Client: My target is an SH3 domain-containing protein from Streptosporangiales: MAVEDTAQRAVRFDFRVPGVRIFARPDGGPTRQGLGYPGQGFEVDNFAAGAPYTCDWEHGRNVATGVVGWVPSCNTVA

My starting nanobody, numbered sequentially, is: EVQLQESGGGLVQAGGSLRLSCAASGSSFRSGRLGWYRQAPGKQREVVAVITSNGQTIYVDSVKGRFTISRDNAKNTVYLQMNSLKPEDTAVYYCNVFGGPGSIGVEWGKGTLVTVSS

Folding the sequences together gives this model.
């Protein structure tokens, strides 16, 4: 059970390009949770560093579809 | 060319506080999302906190409630206020742009060492 009072507020980003893949893990593993498209919104609540000289990772929720997962930071805009 | 200079690190006892600063030159500071990162010996660099161009902030779970990222656009500076420090926060701390085109391959600064003793 999540406790709302400890959560940072989700920050609304958006998908930069059509068809951004949303992954279960912050390394682009085999499991894809779904897709994101510009205009749908991506509410970010956490992040992880990527490998050197690669995108970092954002965890969040596609606002339009409800799909939750990790996206490369290079594929979102604030 | 973006130049980044971290400062404010040092040796502090557990429970103590430090404030890190990152001075940036060039235009990427104002237009981008900025992050603090850290790298402990033998570990991969990790994201600690991110601040957007309009001042929204996001933290990793391990530092929520203890660390605060902020920015002063007039001084082209981003800060990390670190409170309630723990030995596991020991690392070299770096700032850089976070995400987006052009943030990949931006040269890292030398970082600033934070050592938290128990």
């Amino acid at each position: 059970m999540a406790v709302e009072d400890t959560a940072q507020r989700a920050v609304r980003f958006d998908f930069r390009v059509p068809g951004v893949r949303i992954f279960a893990r912050p390394d682009g593993g085999p499991t894809r949770q779904g897709l994101g498209y510009p205009g749908q919104g991506f509410e970010v609540d956490n992040f992880a560093a990527g490998a050197p000289y690669t995108c970092d990772w954002e965890h969040g929720r596609n606002v339009a579809t409800g799909v939750v997962g990790w996206v490369p930071s290079c594929n979102t805009v604030a | 060319e973006v130049q980044l200079q971290e400062s404010g690190g040092g040796l502090v006892q557990a429970g103590g506080s430090l404030r890190l600063s990152c001075a940036a030159s060039g235009s990427s500071f104002r237009s981008g999302r900025l992050g603090w990162y850290r790298q402990a010996p033998g570990k991969q660099r990790e994201v600690v906190a991110v601040i957007t161009s309009n001042g929204q902030t996001i933290y990793v779970d391990s530092v929520k409630g203890r660390f605060t990222i902020s920015r002063d656009n007039a001084k082209n500076t981003v800060y990390l206020q670190m409170n309630s420090l723990k030995p596991e926060d020991t690392a070299v701390y770096y700032c850089n742009v976070f995400g987006g085109p052009g943030s990949i391959g931006v040269e890292w600064g030398k970082g600033t060492l934070v050592t938290v003793s128990s």

Consultant: All the structures and binding effects I describe are computed predictions, not measurements.

Client: For the first trial, estimate whether T57F/Y59F improves, impairs or maintains binding.

Consultant: It likely improves it greatly and becomes the running best. In CDR2, Phe57 brushes target Asp5, Gln8 and Val11, where threonine only grazed Val11. Phe59 keeps tyrosine's backbone hydrogen bond to target Gln8. The pose shifts, but these light contacts hardly explain so large a gain.

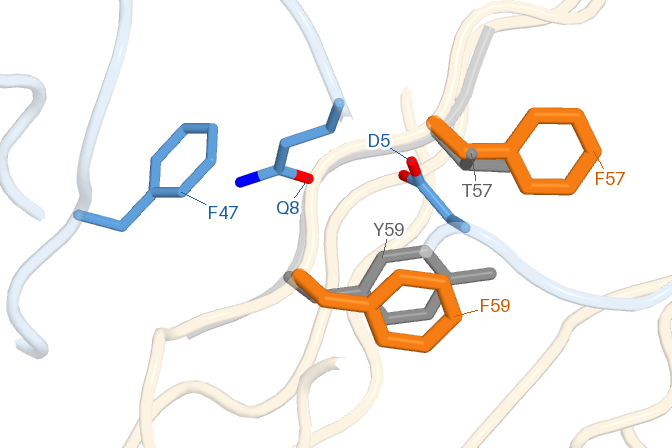
T57F/Y59F beside target Asp5, Gln8 and Phe47, with old side chains gray, new ones orange and target residues blue. In every panel, a dashed line is a polar contact in that particular model; the text follows the consensus of the predictions, so the two can differ.

Client: Would you classify F98P/G100A as affinity-enhancing, affinity-reducing or neutral?

Consultant: Strongly affinity-reducing, by prediction, with no reliable pose. In CDR3, Phe98 rests against target Phe47, Asp56, Glu58 and Ser73, while Gly100 hydrogen-bonds to Ser73, backbone to backbone. The swaps remove an aromatic ring and restrict the loop, and either could hurt.

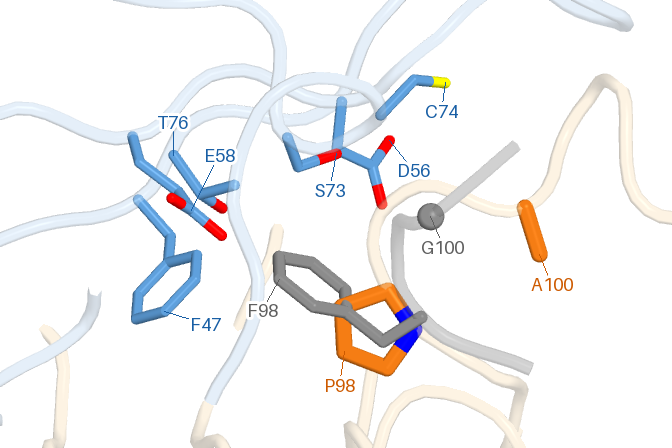
F98P/G100A near target Phe47, Asp56, Glu58 and Ser73.

Client: Will the target be bound less tightly after T52N/G99M?

Consultant: Yes, far less tightly in the prediction, which finds no convincing placement. CDR2's Thr52 lies against target Phe13, and CDR3's Gly99 skims target Ser73 and Cys74. Asparagine may be too polar for that ring, or methionine too bulky for the loop.

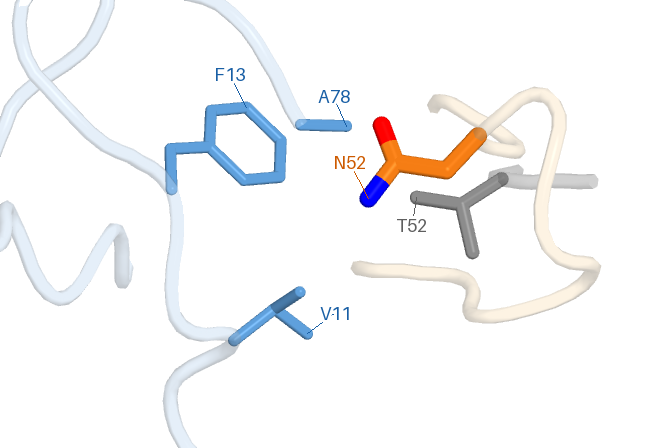
T52N near target Val11, Phe13 and Ala78.

Client: Is F57Y/F98L worth pursuing for binding?

Consultant: No, it is predicted to bind worse. Tyr57 gains a hydrogen bond to target Asp5's backbone and leans on Gln8. Leu98, however, loses phenylalanine's contact with target Glu58, and Gly100's bond to target Ser73 disappears. Leucine may fill this site less well than a flat ring.

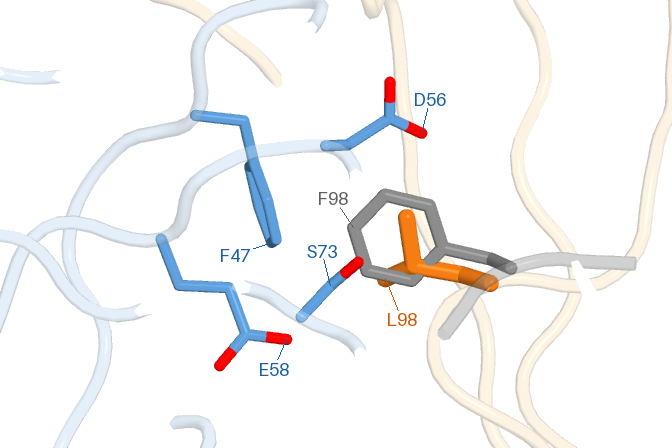
F98L among target Phe47, Asp56, Glu58 and Ser73.

Client: Does R33W/F98Q undermine what the running best already does well?

Consultant: Yes, it is expected to undermine binding severely, leaving no dependable pose. CDR1's Arg33 forms a salt bridge with target Glu58, hydrogen-bonds to Ser73 and Thr76, and lies against Phe13, Val77 and Ala78. Tryptophan cannot reproduce that polar network, and glutamine removes the ring at binder position 98.

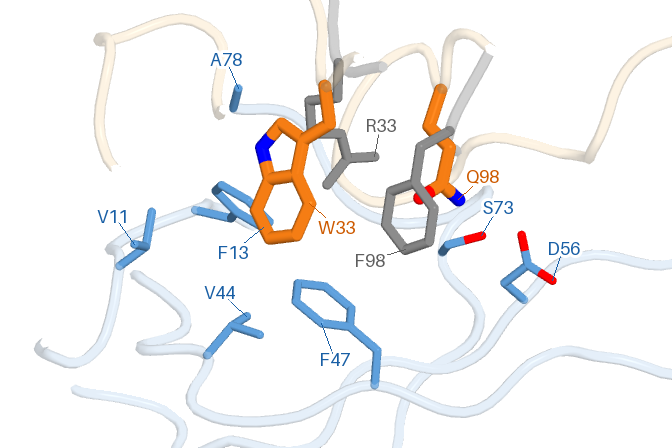
R33W/F98Q laid onto the earlier design's pose, near target Phe13, Phe47, Asp56 and Ser73.

Client: What is your estimate for R33I/P101D?

Consultant: It likely impairs binding badly, and no credible pose emerges. Isoleucine has none of Arg33's charge or side-chain hydrogen bonding. CDR3's Pro101 rests against target Arg16; aspartate could in principle pair with that arginine, but the combination shows no benefit.

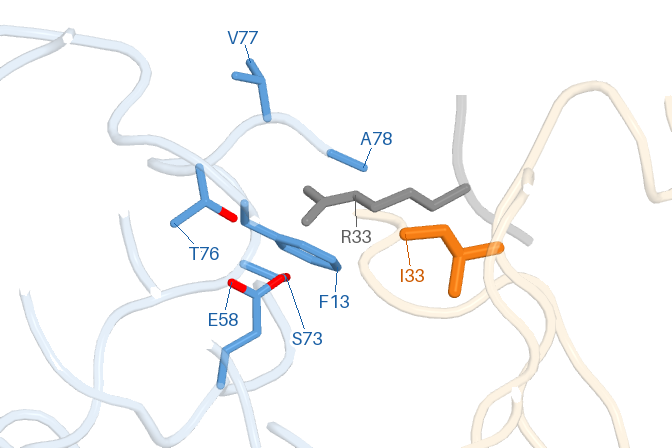
R33I near target Phe13, Glu58, Ser73 and Thr76.

Client: How would you classify F98Y/G100E?

Consultant: Affinity-enhancing, by prediction, so it becomes the running best. Tyr98 keeps a ring against target Phe47 and adds a hydrogen bond to Glu58. Glu100 trades glycine's backbone bond for a salt bridge with target Arg16. The pose shifts, separating binder Tyr37 from target Asp56 and bringing Arg33 near the like-charged Arg16. The new polar pairings plausibly outweigh those costs, though neither swap can be credited alone.

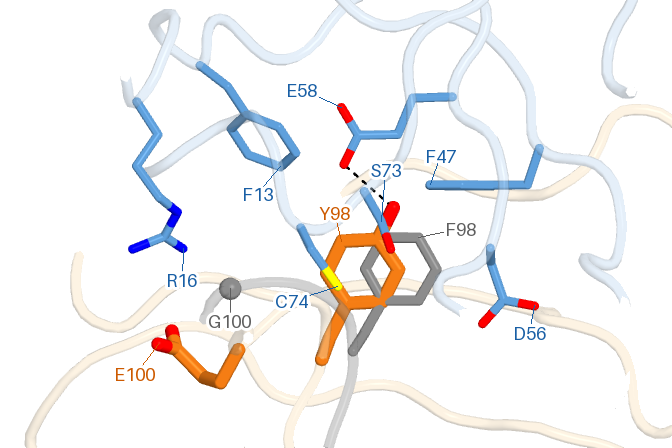
F98Y/G100E near target Arg16, Phe47, Glu58 and Ser73.

Client: Will the target be held less tightly after Y98W?

Consultant: Yes, less tightly, as modelled. Tryptophan retains tyrosine's contacts, including the bond to target Glu58, and also reaches Asp56. But the pose moves: binder Tyr37 regains target Asp56, while framework Asp61 loses its backbone bond to target Asn46. The larger ring may seat the whole nanobody less favorably.

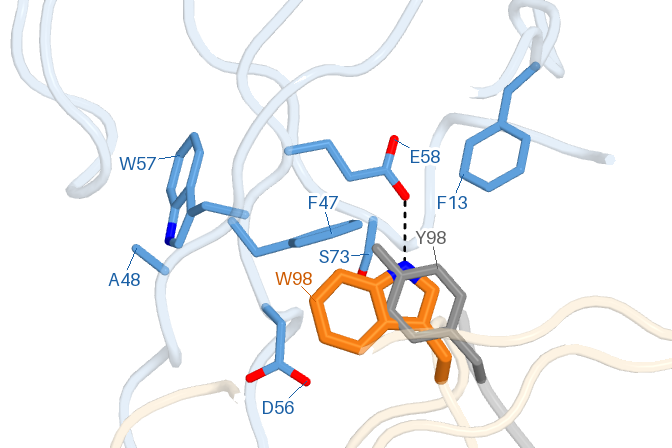
Y98W near target Phe47, Asp56, Glu58 and Ser73.

Client: Is R33K/I58L worth pursuing?

Consultant: No, predicted binding is worse. Lysine keeps the charge and a bond to target Thr76's backbone, but loses the links to Glu58 and Ser73. CDR2's Leu58 adds target Val44 to isoleucine's contacts with Val11, Asp45 and Phe47. Binder Glu100's salt bridge also goes. Charge alone may not replace arginine's broad hydrogen-bonding head.

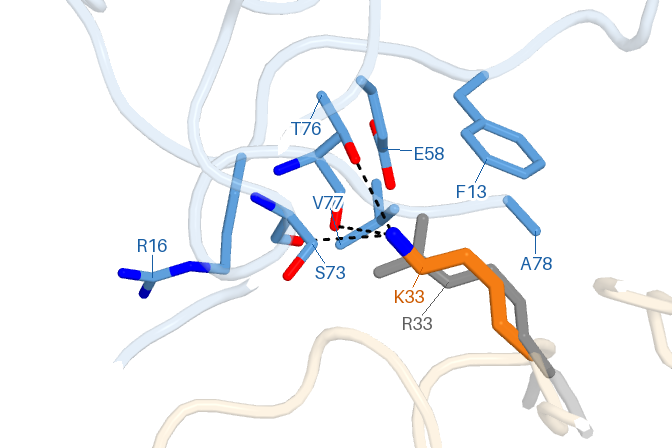
R33K near target Phe13, Glu58, Ser73 and Thr76.

Client: Does F57L undermine the running best?

Consultant: Yes, it is expected to weaken binding. Phe57 now rests on target Thr6, whereas leucine only grazes Gln8 and Val11. Binder Ile58 also leaves target Asp45, and binder Asp61 leaves target Asn46. With just this swap made, the ring appears to help position the neighboring stretch.

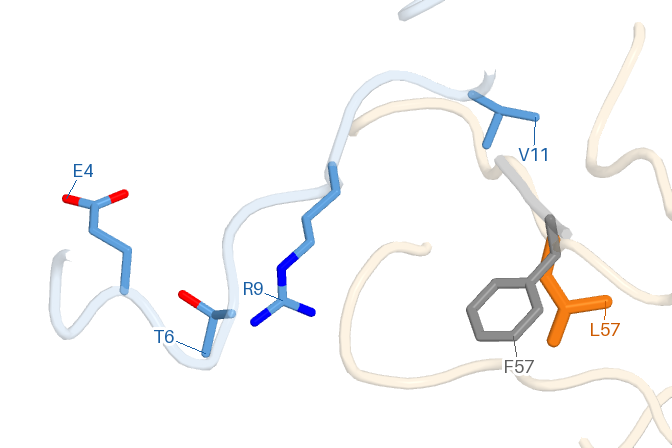
F57L near target Glu4, Thr6, Arg9 and Val11.

Client: Does R33N/F57T improve, impair or maintain binding?

Consultant: It likely impairs it greatly. Asn33 merely brushes target Ala78, apparently too short for arginine's network. Thr57 gives up target Thr6 for slight contact with Arg9 and Val11, and Glu100's bridge to target Arg16 breaks too.

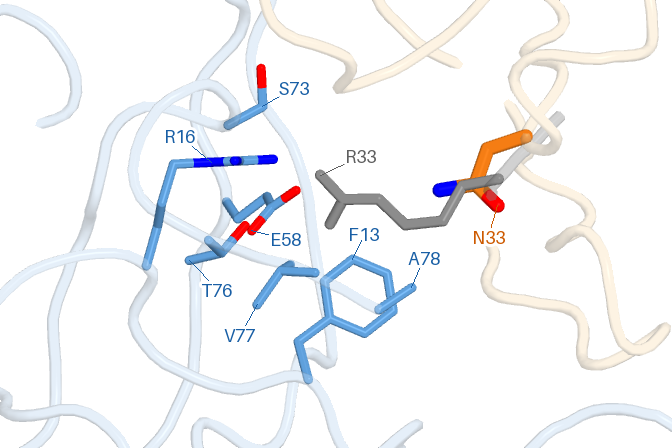
R33N near target Glu58, Ser73, Thr76 and Ala78.

Client: Which class does T52S/Y98P fall into?

Consultant: Strongly affinity-reducing, by prediction, without a trustworthy pose. Serine lacks the methyl group of Thr52, which touches target Phe13 and Ala78. Proline removes Tyr98's ring and its bond to target Glu58. I suspect proline, since the earlier variant with Pro98 fares similarly, but both carry another swap.

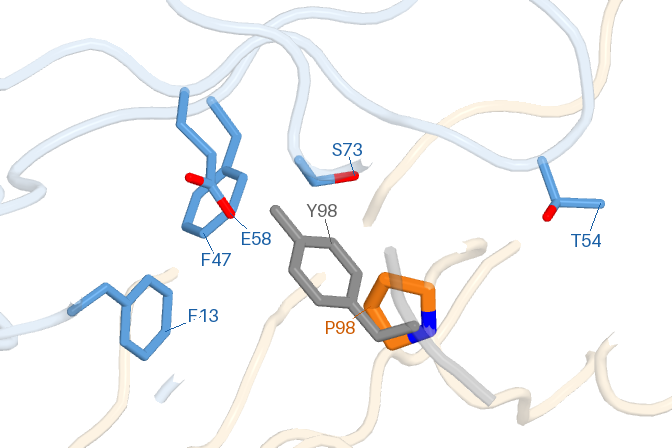
Y98P near target Phe13, Phe47, Glu58 and Ser73.

Client: Is the target bound less tightly after F59S/E100W?

Consultant: Yes, the predicted grip is weaker. Ser59 loses phenylalanine's contact with target Thr6 and only skims Phe47. Uncharged Trp100 forfeits the bridge to target Arg16 and scarcely reaches Cys74. Its neighbors Gly99 and Pro101 also leave Arg16, and their new contacts with target Cys74 and Cys55 seem not to compensate.

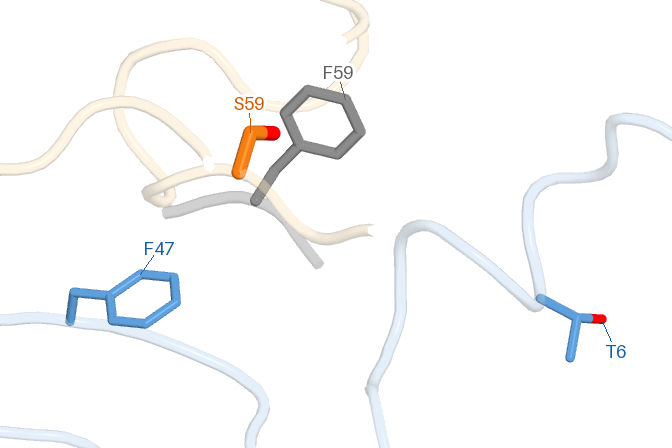
F59S near target Thr6 and Phe47.

Client: Is Q56R/F59W worth pursuing for binding?

Consultant: No, it is modelled to bind worse. CDR2's Arg56 keeps glutamine's contact with target Val11 and adds Gln8, while Trp59 meets target Ala7 instead of Thr6. The pose shifts and binder Asp61 loses its hydrogen bonds to target Asn46, which may outweigh the contacts gained.

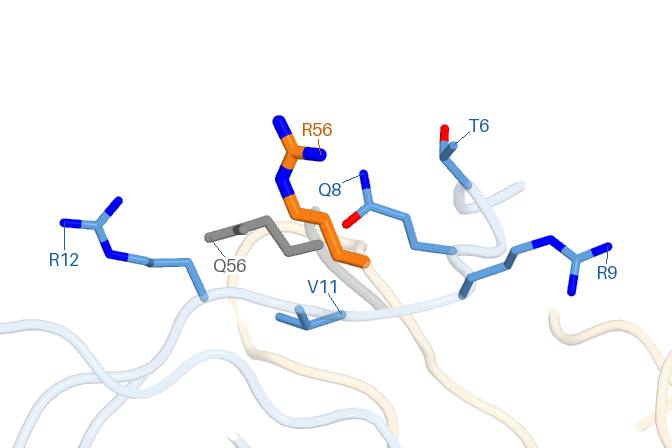
Q56R near target Thr6, Gln8, Arg9 and Val11.

Client: Does R33Y/E100M undermine the running best's strengths?

Consultant: Yes, severely in the prediction, which cannot settle on a pose. Both swaps remove a charge, so Arg33's pairing with target Glu58 and Glu100's with target Arg16 are no longer possible. Tyrosine's hydroxyl is probably a poor substitute for arginine's many hydrogen-bond donors.

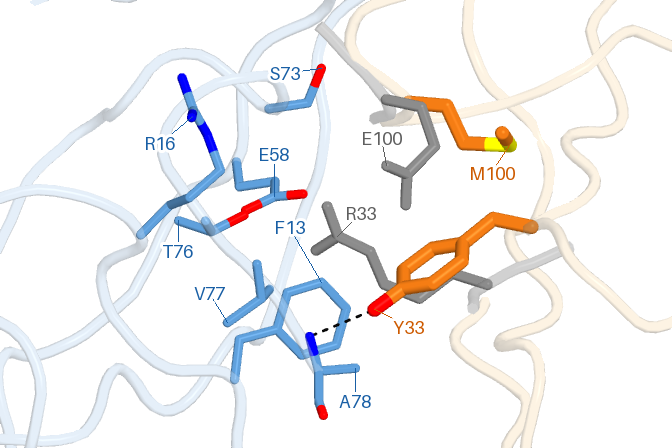
R33Y/E100M near target Arg16, Glu58, Ser73 and Thr76.

Client: Estimate the effect of I58M/E100W on binding.

Consultant: It likely impairs it. Flexible Met58 spreads beyond isoleucine's contacts to target Gln8, Val44 and Asn46. Yet Trp100 again hardly touches Cys74, and CDR3 again lets go of target Arg16. That recurring loss is a plausible cause, though methionine may contribute.

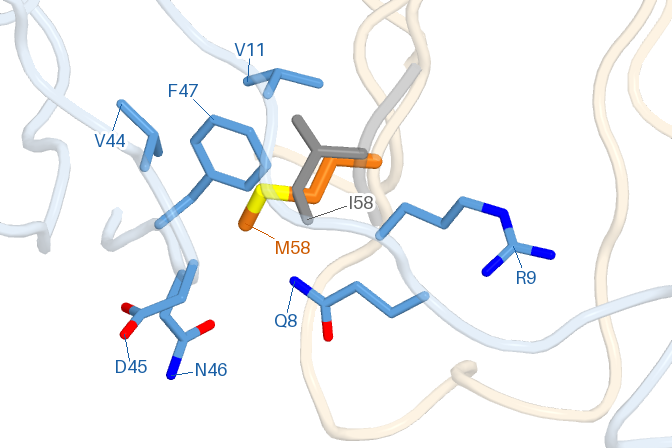
I58M near target Gln8, Val11, Val44, Asn46 and Phe47.

Client: How would you classify I58V?

Consultant: Affinity-enhancing, by prediction, making it the running best. Valine keeps isoleucine's contacts with target Val11, Asp45 and Phe47 and adds Val44, so the smaller side chain may nest better. However, binder Arg33 loses its bridge to target Glu58, and binder Thr52 leaves Phe13 and Ala78, so the contacts don't fully explain the gain.

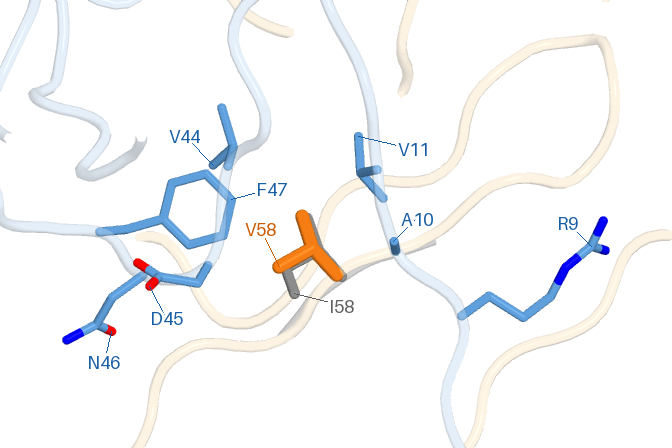
I58V among target Val11, Val44, Asp45 and Phe47.

Client: Will the target be bound less tightly after F57L/Y98R?

Consultant: Yes, far less tightly, as computed. Leu57 meets target Thr6 and Ala7 rather than phenylalanine's current partners, Gln8 and Arg9. Arg98 abandons target Phe47, Ser73 and Glu58 for Thr54, Cys55 and a salt bridge with Asp56. Binder Arg33 regains target Glu58 but leaves Val77 and Ala78. The salt bridges apparently cannot make up for the lost rings.

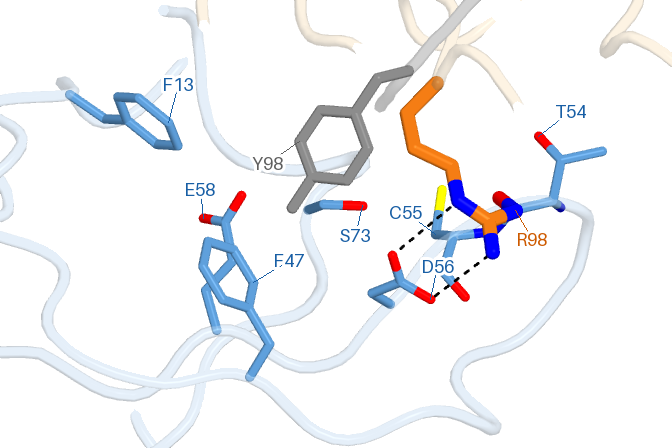
Y98R near target Phe47, Thr54, Cys55, Asp56 and Glu58.

Client: Is F57Y/F59I worth pursuing?

Consultant: No, it is expected to bind worse. Tyr57 stays against target Gln8 and hydrogen-bonds to Arg9, while Ile59, like phenylalanine, only brushes Asp45 and Phe47. Farther off, Glu100 loses target Arg16 and Pro101 loses target Cys74. Those losses may matter, but the local contacts don't explain them.

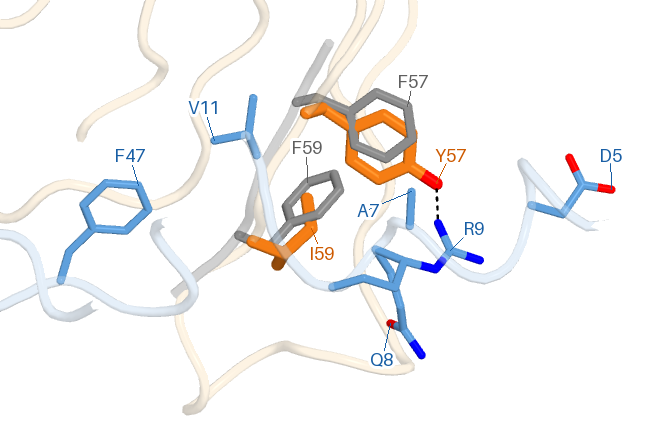
F57Y/F59I near target Gln8, Arg9, Val11 and Phe47.

Client: Which design is best overall?

Consultant: The one carrying T57F/I58V/Y59F/F98Y/G100E, with a confidently modelled interface and far better predicted binding than the start: EVQLQESGGGLVQAGGSLRLSCAASGSSFRSGRLGWYRQAPGKQREVVAVITSNGQFVFVDSVKGRFTISRDNAKNTVYLQMNSLKPEDTAVYYCNVYGEPGSIGVEWGKGTLVTVSS

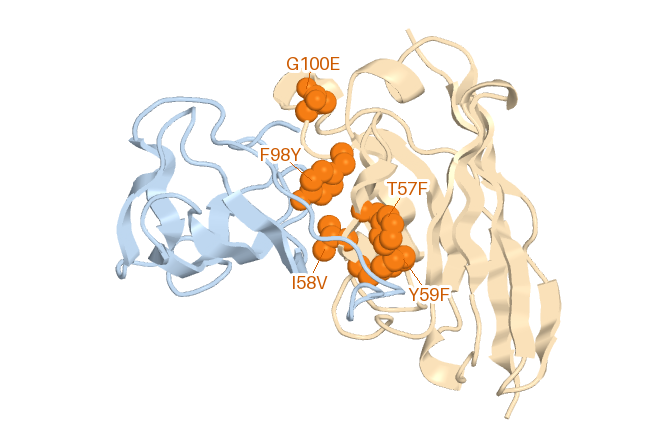
The whole final complex, with the target pale blue, the binder pale orange and side chains that differ from the start as orange spheres.

Client: What does this target want from a binder?

Consultant: The predictions favor arginine at binder position 33, hydrogen-bonding to target Ser73 and Thr76 and lying against Phe13. Its salt bridge to Glu58 appears dispensable. Every variant replacing it fares worse, though each carries another swap.

In CDR3, they favor tyrosine at 98, with its ring on target Phe47 and its hydroxyl toward Glu58, together with glutamate at 100. Glu100, Gly99 and Pro101 all engage target Arg16.

In CDR2, they favor phenylalanine at 57 beside target Gln8 and Arg9, and compact valine at 58 against target Val11, Val44 and Phe47. Phe59 belongs to the best combination, though its own role is unclear. In the framework, binder Val47, Val50 and Val60 border target Phe47, and Asp61 hydrogen-bonds to target Asn46.

The predictions argue against tryptophan at 98 and leucine at 57, each tested alone. From combined swaps, they also discourage non-aromatic residues at 98 and bulky uncharged ones at 100. Added contacts often fail to help when the links to target Arg16 or Asn46 are lost.